# Mutating a minibinder against a DGQHR domain-containing protein

The target was a DGQHR domain-containing protein from Escherichia coli, or possibly one domain of it.

Target sequence: PNRVRKFLNYLTNTDSRNEPFIIPPLVGNCDSNIEFVPFGNTNVGIARIPLDAEIKLFDGQHRAAGIEIFCRSSPSTLMVPMMLTMNLPLKTRQQFFSDIN

Starting binder sequence: SPPRYLYAPAVRQRIGGIPVFEAYIQIVSEEQIGKEVTQIFVVPDGDDGTRFRVTSTAVRVPRDPDDPSAADYEVELELEELPDN

Folding the sequences together gives this model.
Amino acid sequence: PNRVRKFLNYLTNTDSRNEPFIIPPLVGNCDSNIEFVPFGNTNVGIARIPLDAEIKLFDGQHRAAGIEIFCRSSPSTLMVPMMLTMNLPLKTRQQFFSDIN
Amino acid sequence: SPPRYLYAPAVRQRIGGIPVFEAYIQIVSEEQIGKEVTQIFVVPDGDDGTRFRVTSTAVRVPRDPDDPSAADYEVELELEELPDN
């Protein structure tokens, strides 16, 4: 709760000063396939993430909570970076969660 | 019901042999539904990175054209690579 409040205050204060803020990436695993439509012959493109997929975070849980609160009370649009794996085996997911936390 | 998707600009990568998507999730307030939002993002690629303009609109779309009270939200995206200079 304290970490959530501190991050929320950072977002709120920075936004009120009309200054840019930085959000370190959330890191997690998606339990469904992520489809990807590349732009030309690059690795840049559009990811299609099923809305009913579960995403379990390895990192950034307090930031995600803070972002949710911030977005409920702000008219601003926010872009949140996420690093997503997909369909990792359960043992690997548990190991990554332990390694990061 | 039909599958629904969140669309996000992303970089497809491999980290430690594991496929990873570095995705940029846009969160849109209710006041921004139907409005066009333009943002610039940079995908690291060497010293300068490649710059893209993302134009997006979250729109209310009927889930069933015969039932206007049932609606979903879709994000329409357009991606444009920008020149370096």

All structures and outcomes here were computed rather than measured, so real binding may differ.

## Step 1: L6F and V37R

Binder L6 formed a backbone hydrogen bond with target I49, while binder V37 grazed target T77. Predicted affinity was essentially unchanged, and the starting design remained the template, the design on which mutations were made. F6 added packing against target I49 and R37 hydrogen-bonded to target T77, without evident benefit.

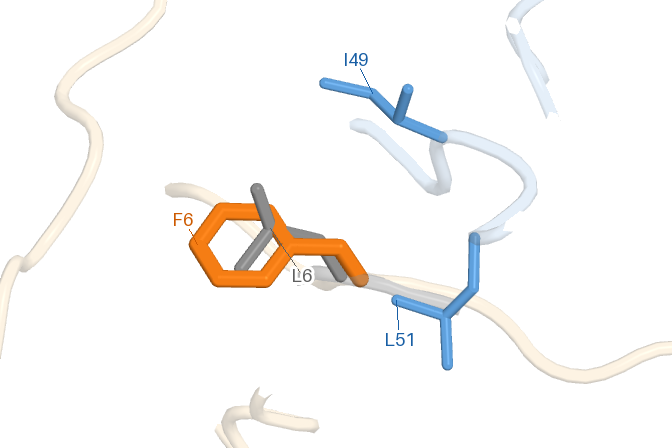
L6F beside target I49 and L51, with the old side chain gray, the new one orange and target residues blue. Only one of the repeated predictions is pictured each time, with dashes for its possible hydrogen bonds; the description keeps to bonds found in a majority of the models.

## Step 2: F41T and V43W

Binder V43 rested against target V44, which binder F41 only brushed. The pair was disfavored by the calculation, and the variant could not be placed reliably. Tryptophan may have crowded the contact, or losing F41 may have unsettled the binder's fold.

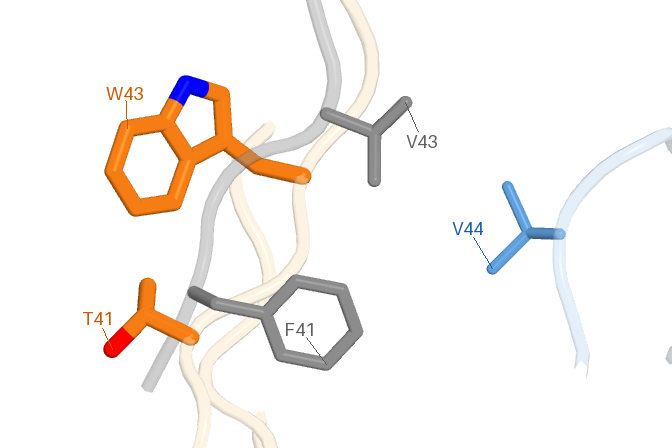
V43W and F41T near target V44, overlaid on the template's pose.

## Step 3: E22H and I27L

Binder E22 lay against target M83, and binder I27 against target C71 and V80. The variant tied with the template by the score and was not kept. Both replacements preserved these contacts, suggesting some tolerance at each site.

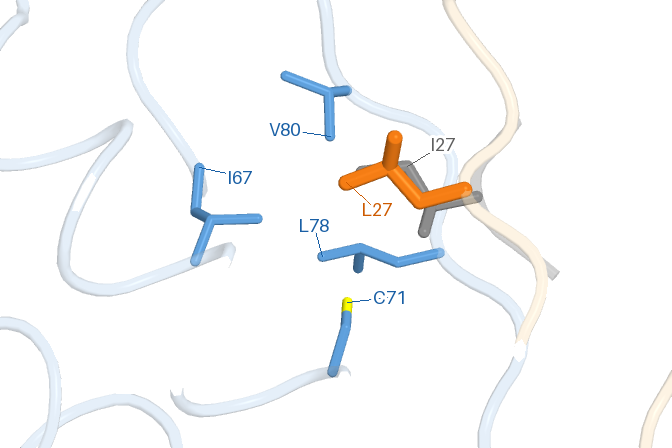
I27L among target I67, C71, L78 and V80.

## Step 4: Y7D and F21L

In the binder's first strand, Y7 touched target I46 and R48; in its second, F21 met the hydrophobic target residues I34, F36 and M86. Predicted affinity was far higher, and this variant became the template.

D7 formed a salt bridge with target R48, and L21 kept the phenylalanine's partners. Binder A10 gained packing against target F36 and A47, and binder R12 a hydrogen bond to the backbone of target T42. Smaller side chains may have let the strands settle closer, although neither mutation was tested alone.

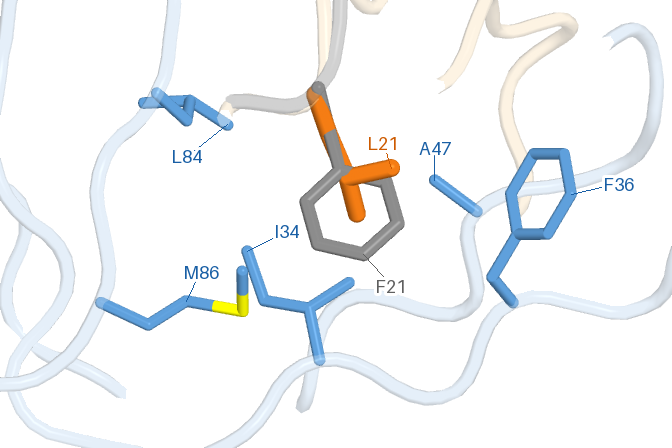
F21L among target I34, F36, A47, L84 and M86.

## Step 5: V11H and R12F

Binder V11 skimmed target N43, while binder R12 lay against target F36 and hydrogen-bonded to T42 and N43. The variant was predicted to bind far worse. H11 packed against target N43, but F12 retained only the F36 contact and backbone pairing. The loss of arginine's polar contacts probably contributed.

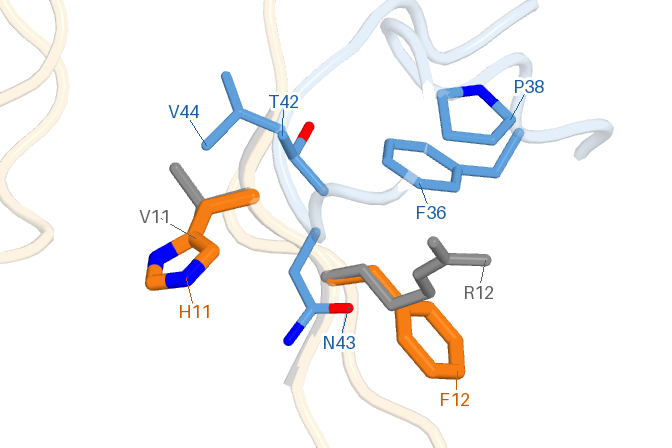
R12F and V11H near target F36, T42 and N43.

## Step 6: A23H and I27L

Binder A23 paired its backbone with target M82, and binder I27 with target L78. The calculation strongly disfavored the mutations and gave no dependable complex. Since I27L had been tolerated in step 3, the bulky histidine was the likelier cause.

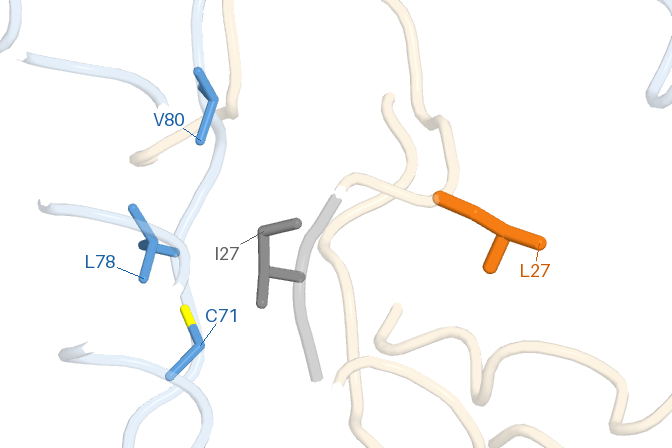
I27L near target C71, L78 and V80, overlaid on the template's pose.

## Step 7: R4L and Y5I

Binder R4 contacted target L51, and binder Y5 spanned target R48, I49 and P50. Predicted affinity was lower. L4 preserved the arginine's contacts, but I5 no longer reached target I49, perhaps because isoleucine covers less surface than an aromatic ring.

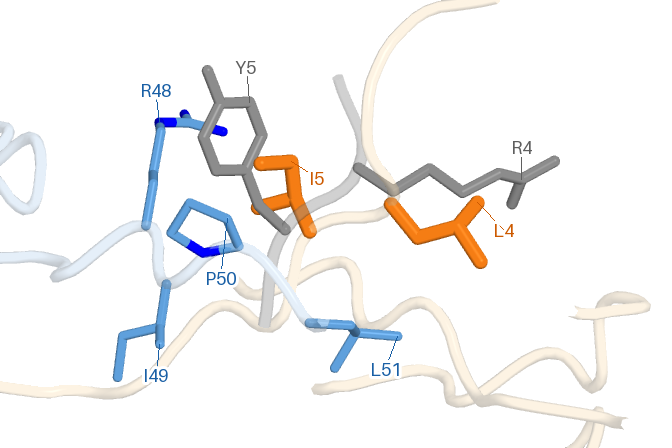
Y5I and R4L along target R48, I49, P50 and L51.

## Step 8: V20P and Q26I

In the binder's second strand, V20 touched target M83 and F96, while Q26 scarcely reached target L78 and M79. The variant was far inferior by the score, and its placement was uncertain. Proline lacks a backbone NH and may have disrupted the strand, though its effect was not isolated.

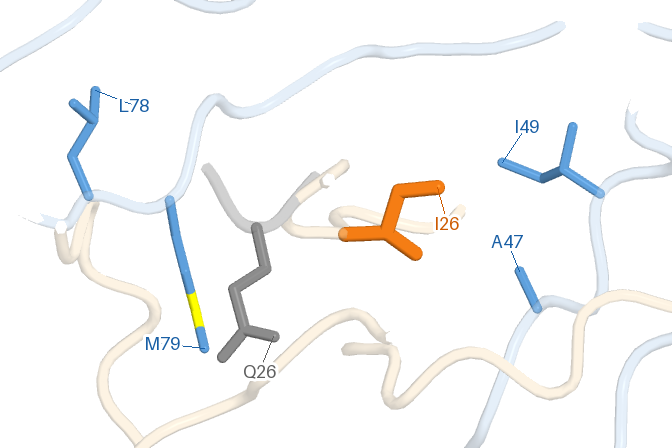
Q26I near target L78 and M79, overlaid on the template's pose.

## Step 9: I15M and L79K

Binder I15 met target F96, and binder L79 covered target G45 and I46. Much worse binding was predicted. M15 shifted to target M83 and K79 to target F39, while binder R12 lost its bond to target T42. A charged lysine plausibly suited the nonpolar patch less well than leucine.

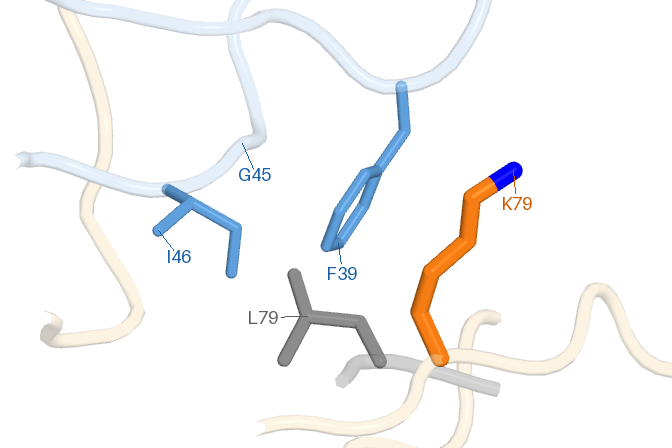
L79K beside target F39, G45 and I46.

## Step 10: L6A and D7S

Binder L6 paired its backbone with target I49, while binder D7 touched target I46 and formed the salt bridge to R48. This variant was predicted to bind better and became the template, with L21 retained.

A6 kept the backbone bond, whereas S7 only brushed target I46, A47 and R48. The salt bridge was therefore dispensable. Small residues may suit this stretch, but no new contact explained the gain.

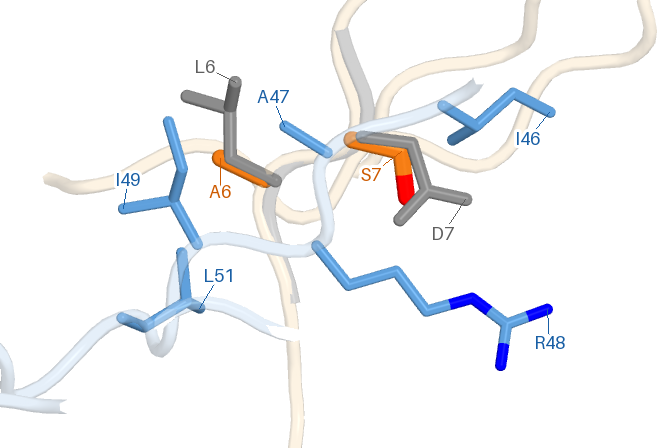
L6A and D7S along target I46, A47, R48 and I49.

## Step 11: A23S and F41L

Binder A23 was backbone-paired with target M82, and binder F41 lay at the fringe of target V44 and M79. The result was inferior by the score. S23 kept the pairing, but L41 made no lasting target contact. A hydroxyl may have been unwelcome in nonpolar surroundings, or leucine may have supported the fold less well.

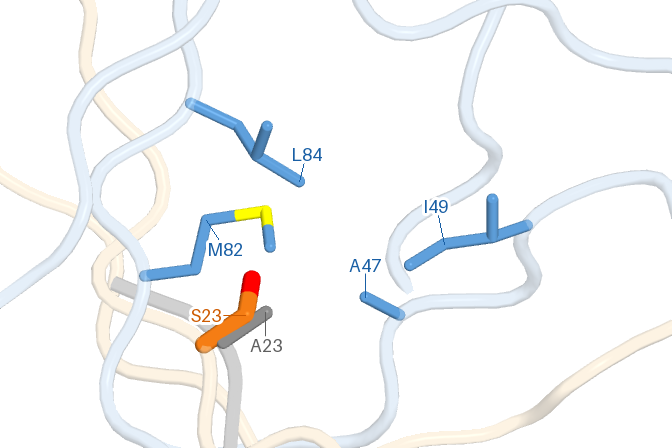
A23S among target A47, I49, M82 and L84.

## Step 12: I25A and F41Q

Binder I25 packed against target M82 and paired with V80, while binder F41 made only glancing contacts. Predicted affinity was much lower, and no reliable arrangement emerged. Removing both hydrophobic side chains may have weakened the interface and the fold together.

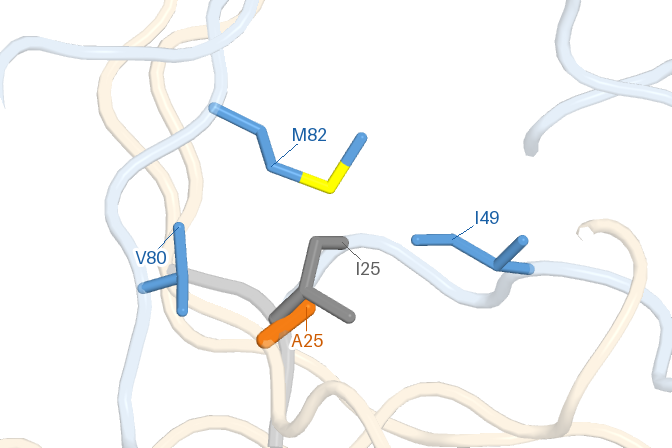
I25A beside target I49, V80 and M82.

## Step 13: A23P and F41E

Binder A23 hydrogen-bonded to the backbone of target M82, and binder F41 grazed target V44 and M79. The pair was heavily disfavored by the calculation. The binder adopted a different pose, with E41 pairing with target A47 and I49 and forming a salt bridge to R48. P23 lost the backbone bond, so the new contacts probably reflected a disrupted interface.

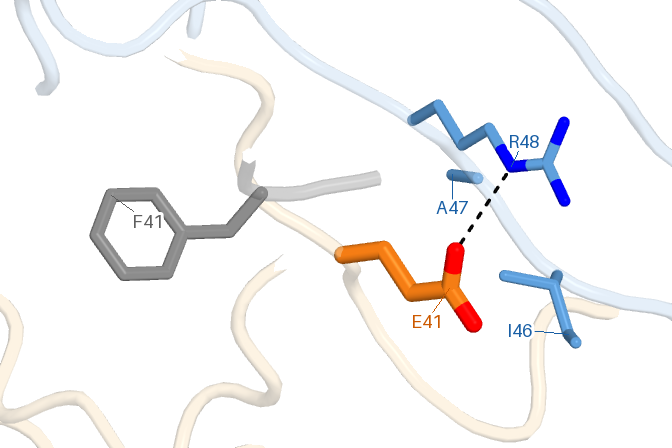
F41E near target I46, A47 and R48, with the template overlaid on the new pose.

## Step 14: R4H and A23E

Binder R4 and A23 made backbone bonds to target L51 and M82, respectively. The variant was predicted to bind much worse and could not be positioned with confidence. Every variant replacing A23 had fared poorly, suggesting room for little beyond alanine, although each carried a second mutation.

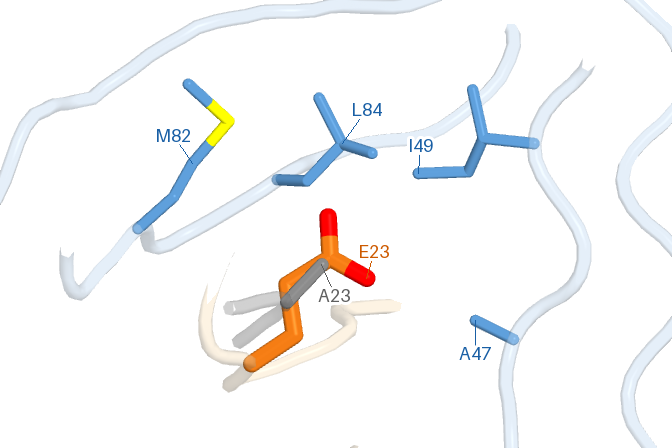
A23E among target A47, I49, M82 and L84.

## Step 15: L21W and V28S

Binder L21 sat against target I34, F36 and M86, and binder V28 lightly touched target T77. By the score, the variant was far inferior. W21 kept the leucine's partners and S28 hydrogen-bonded to target T77, but binder A10 lost the packing gained in step 4. A large ring at position 21 may have held the neighboring strand away.

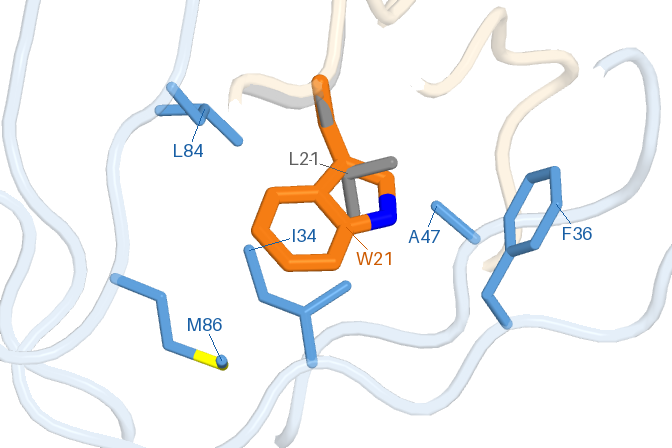
L21W among target I34, F36, A47, L84 and M86.

## Step 16: P19D and E31W

Binder P19 had marginal contact with target L84 and T85, as did binder E31 with target P75. Predicted affinity fell sharply. W31 packed against target P75, but D19 gained nothing, and binder I15 lost target F96. Proline may have helped shape the second strand, though the contacts left the cause unclear.

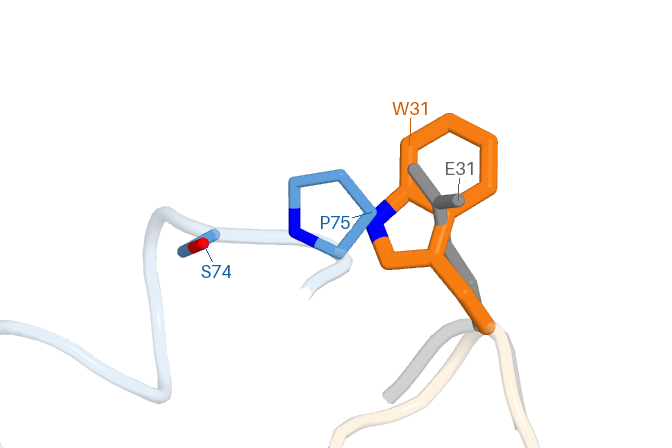
E31W beside target S74 and P75.

## Step 17: I25F and E30Y

Binder I25 rested on target M82, while E30, in a binder loop, had no consistent partner. The calculation strongly disfavored this pair. F25 also reached target I49, and Y30 met target E68, C71 and R72. However, packing against target V44, M79 and F96 was lost elsewhere, and binder R63 approached the like-charged target R3. The larger residues may have tilted the binder.

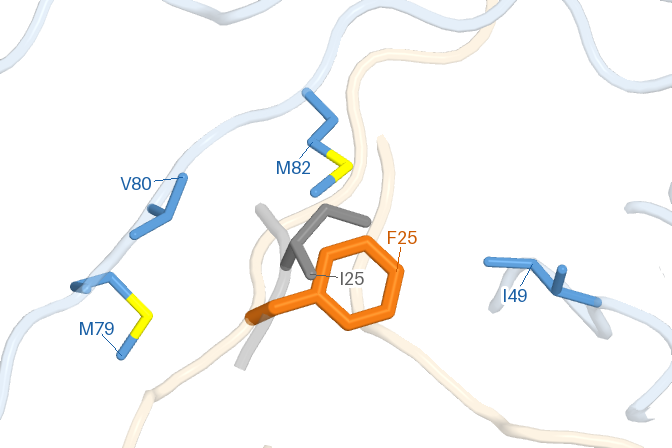
I25F among target I49, M79, V80 and M82.

## The final design

The best design came from step 10. It carried L6A, Y7S and F21L and was predicted to bind far better than the start.

Final binder sequence: SPPRYASAPAVRQRIGGIPVLEAYIQIVSEEQIGKEVTQIFVVPDGDDGTRFRVTSTAVRVPRDPDDPSAADYEVELELEELPDN

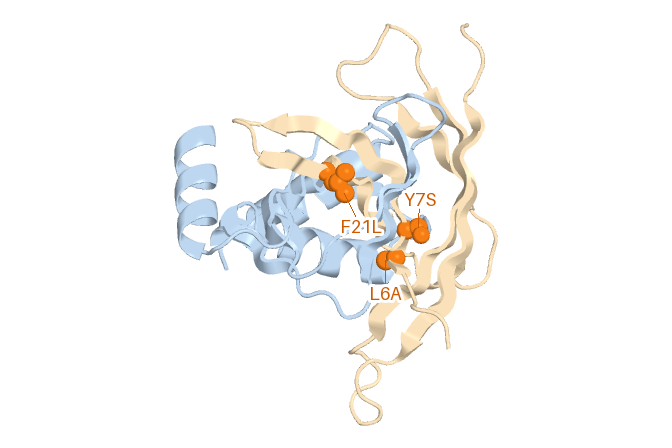
The final complex, with the target pale blue, the binder pale orange and the mutated side chains as orange spheres.

## What this target wants from a binder

The predictions favored backbone pairing along two target segments: binder residues 4 to 12 with target L51 to N43, and binder residues 21 to 27 with target L84 to L78. Along these strands they preferred small residues at binder positions 6 and 7, alanine at 23, and leucine over an aromatic ring at 21. They also favored keeping the binder's broad Y5, hydrogen-bonding R12, and hydrophobic I15, V20, I25, F41 and L79. Position 27 appeared to accept either isoleucine or leucine.

The changes to avoid were proline at binder positions 20 or 23, bulk at 21 or 23, charge at 23 or 79, and a marked size change at 25. Because mutations came in pairs, these assignments remain inferences. Overall, the predictions favored a close fit between strands over extra contacts at the edges.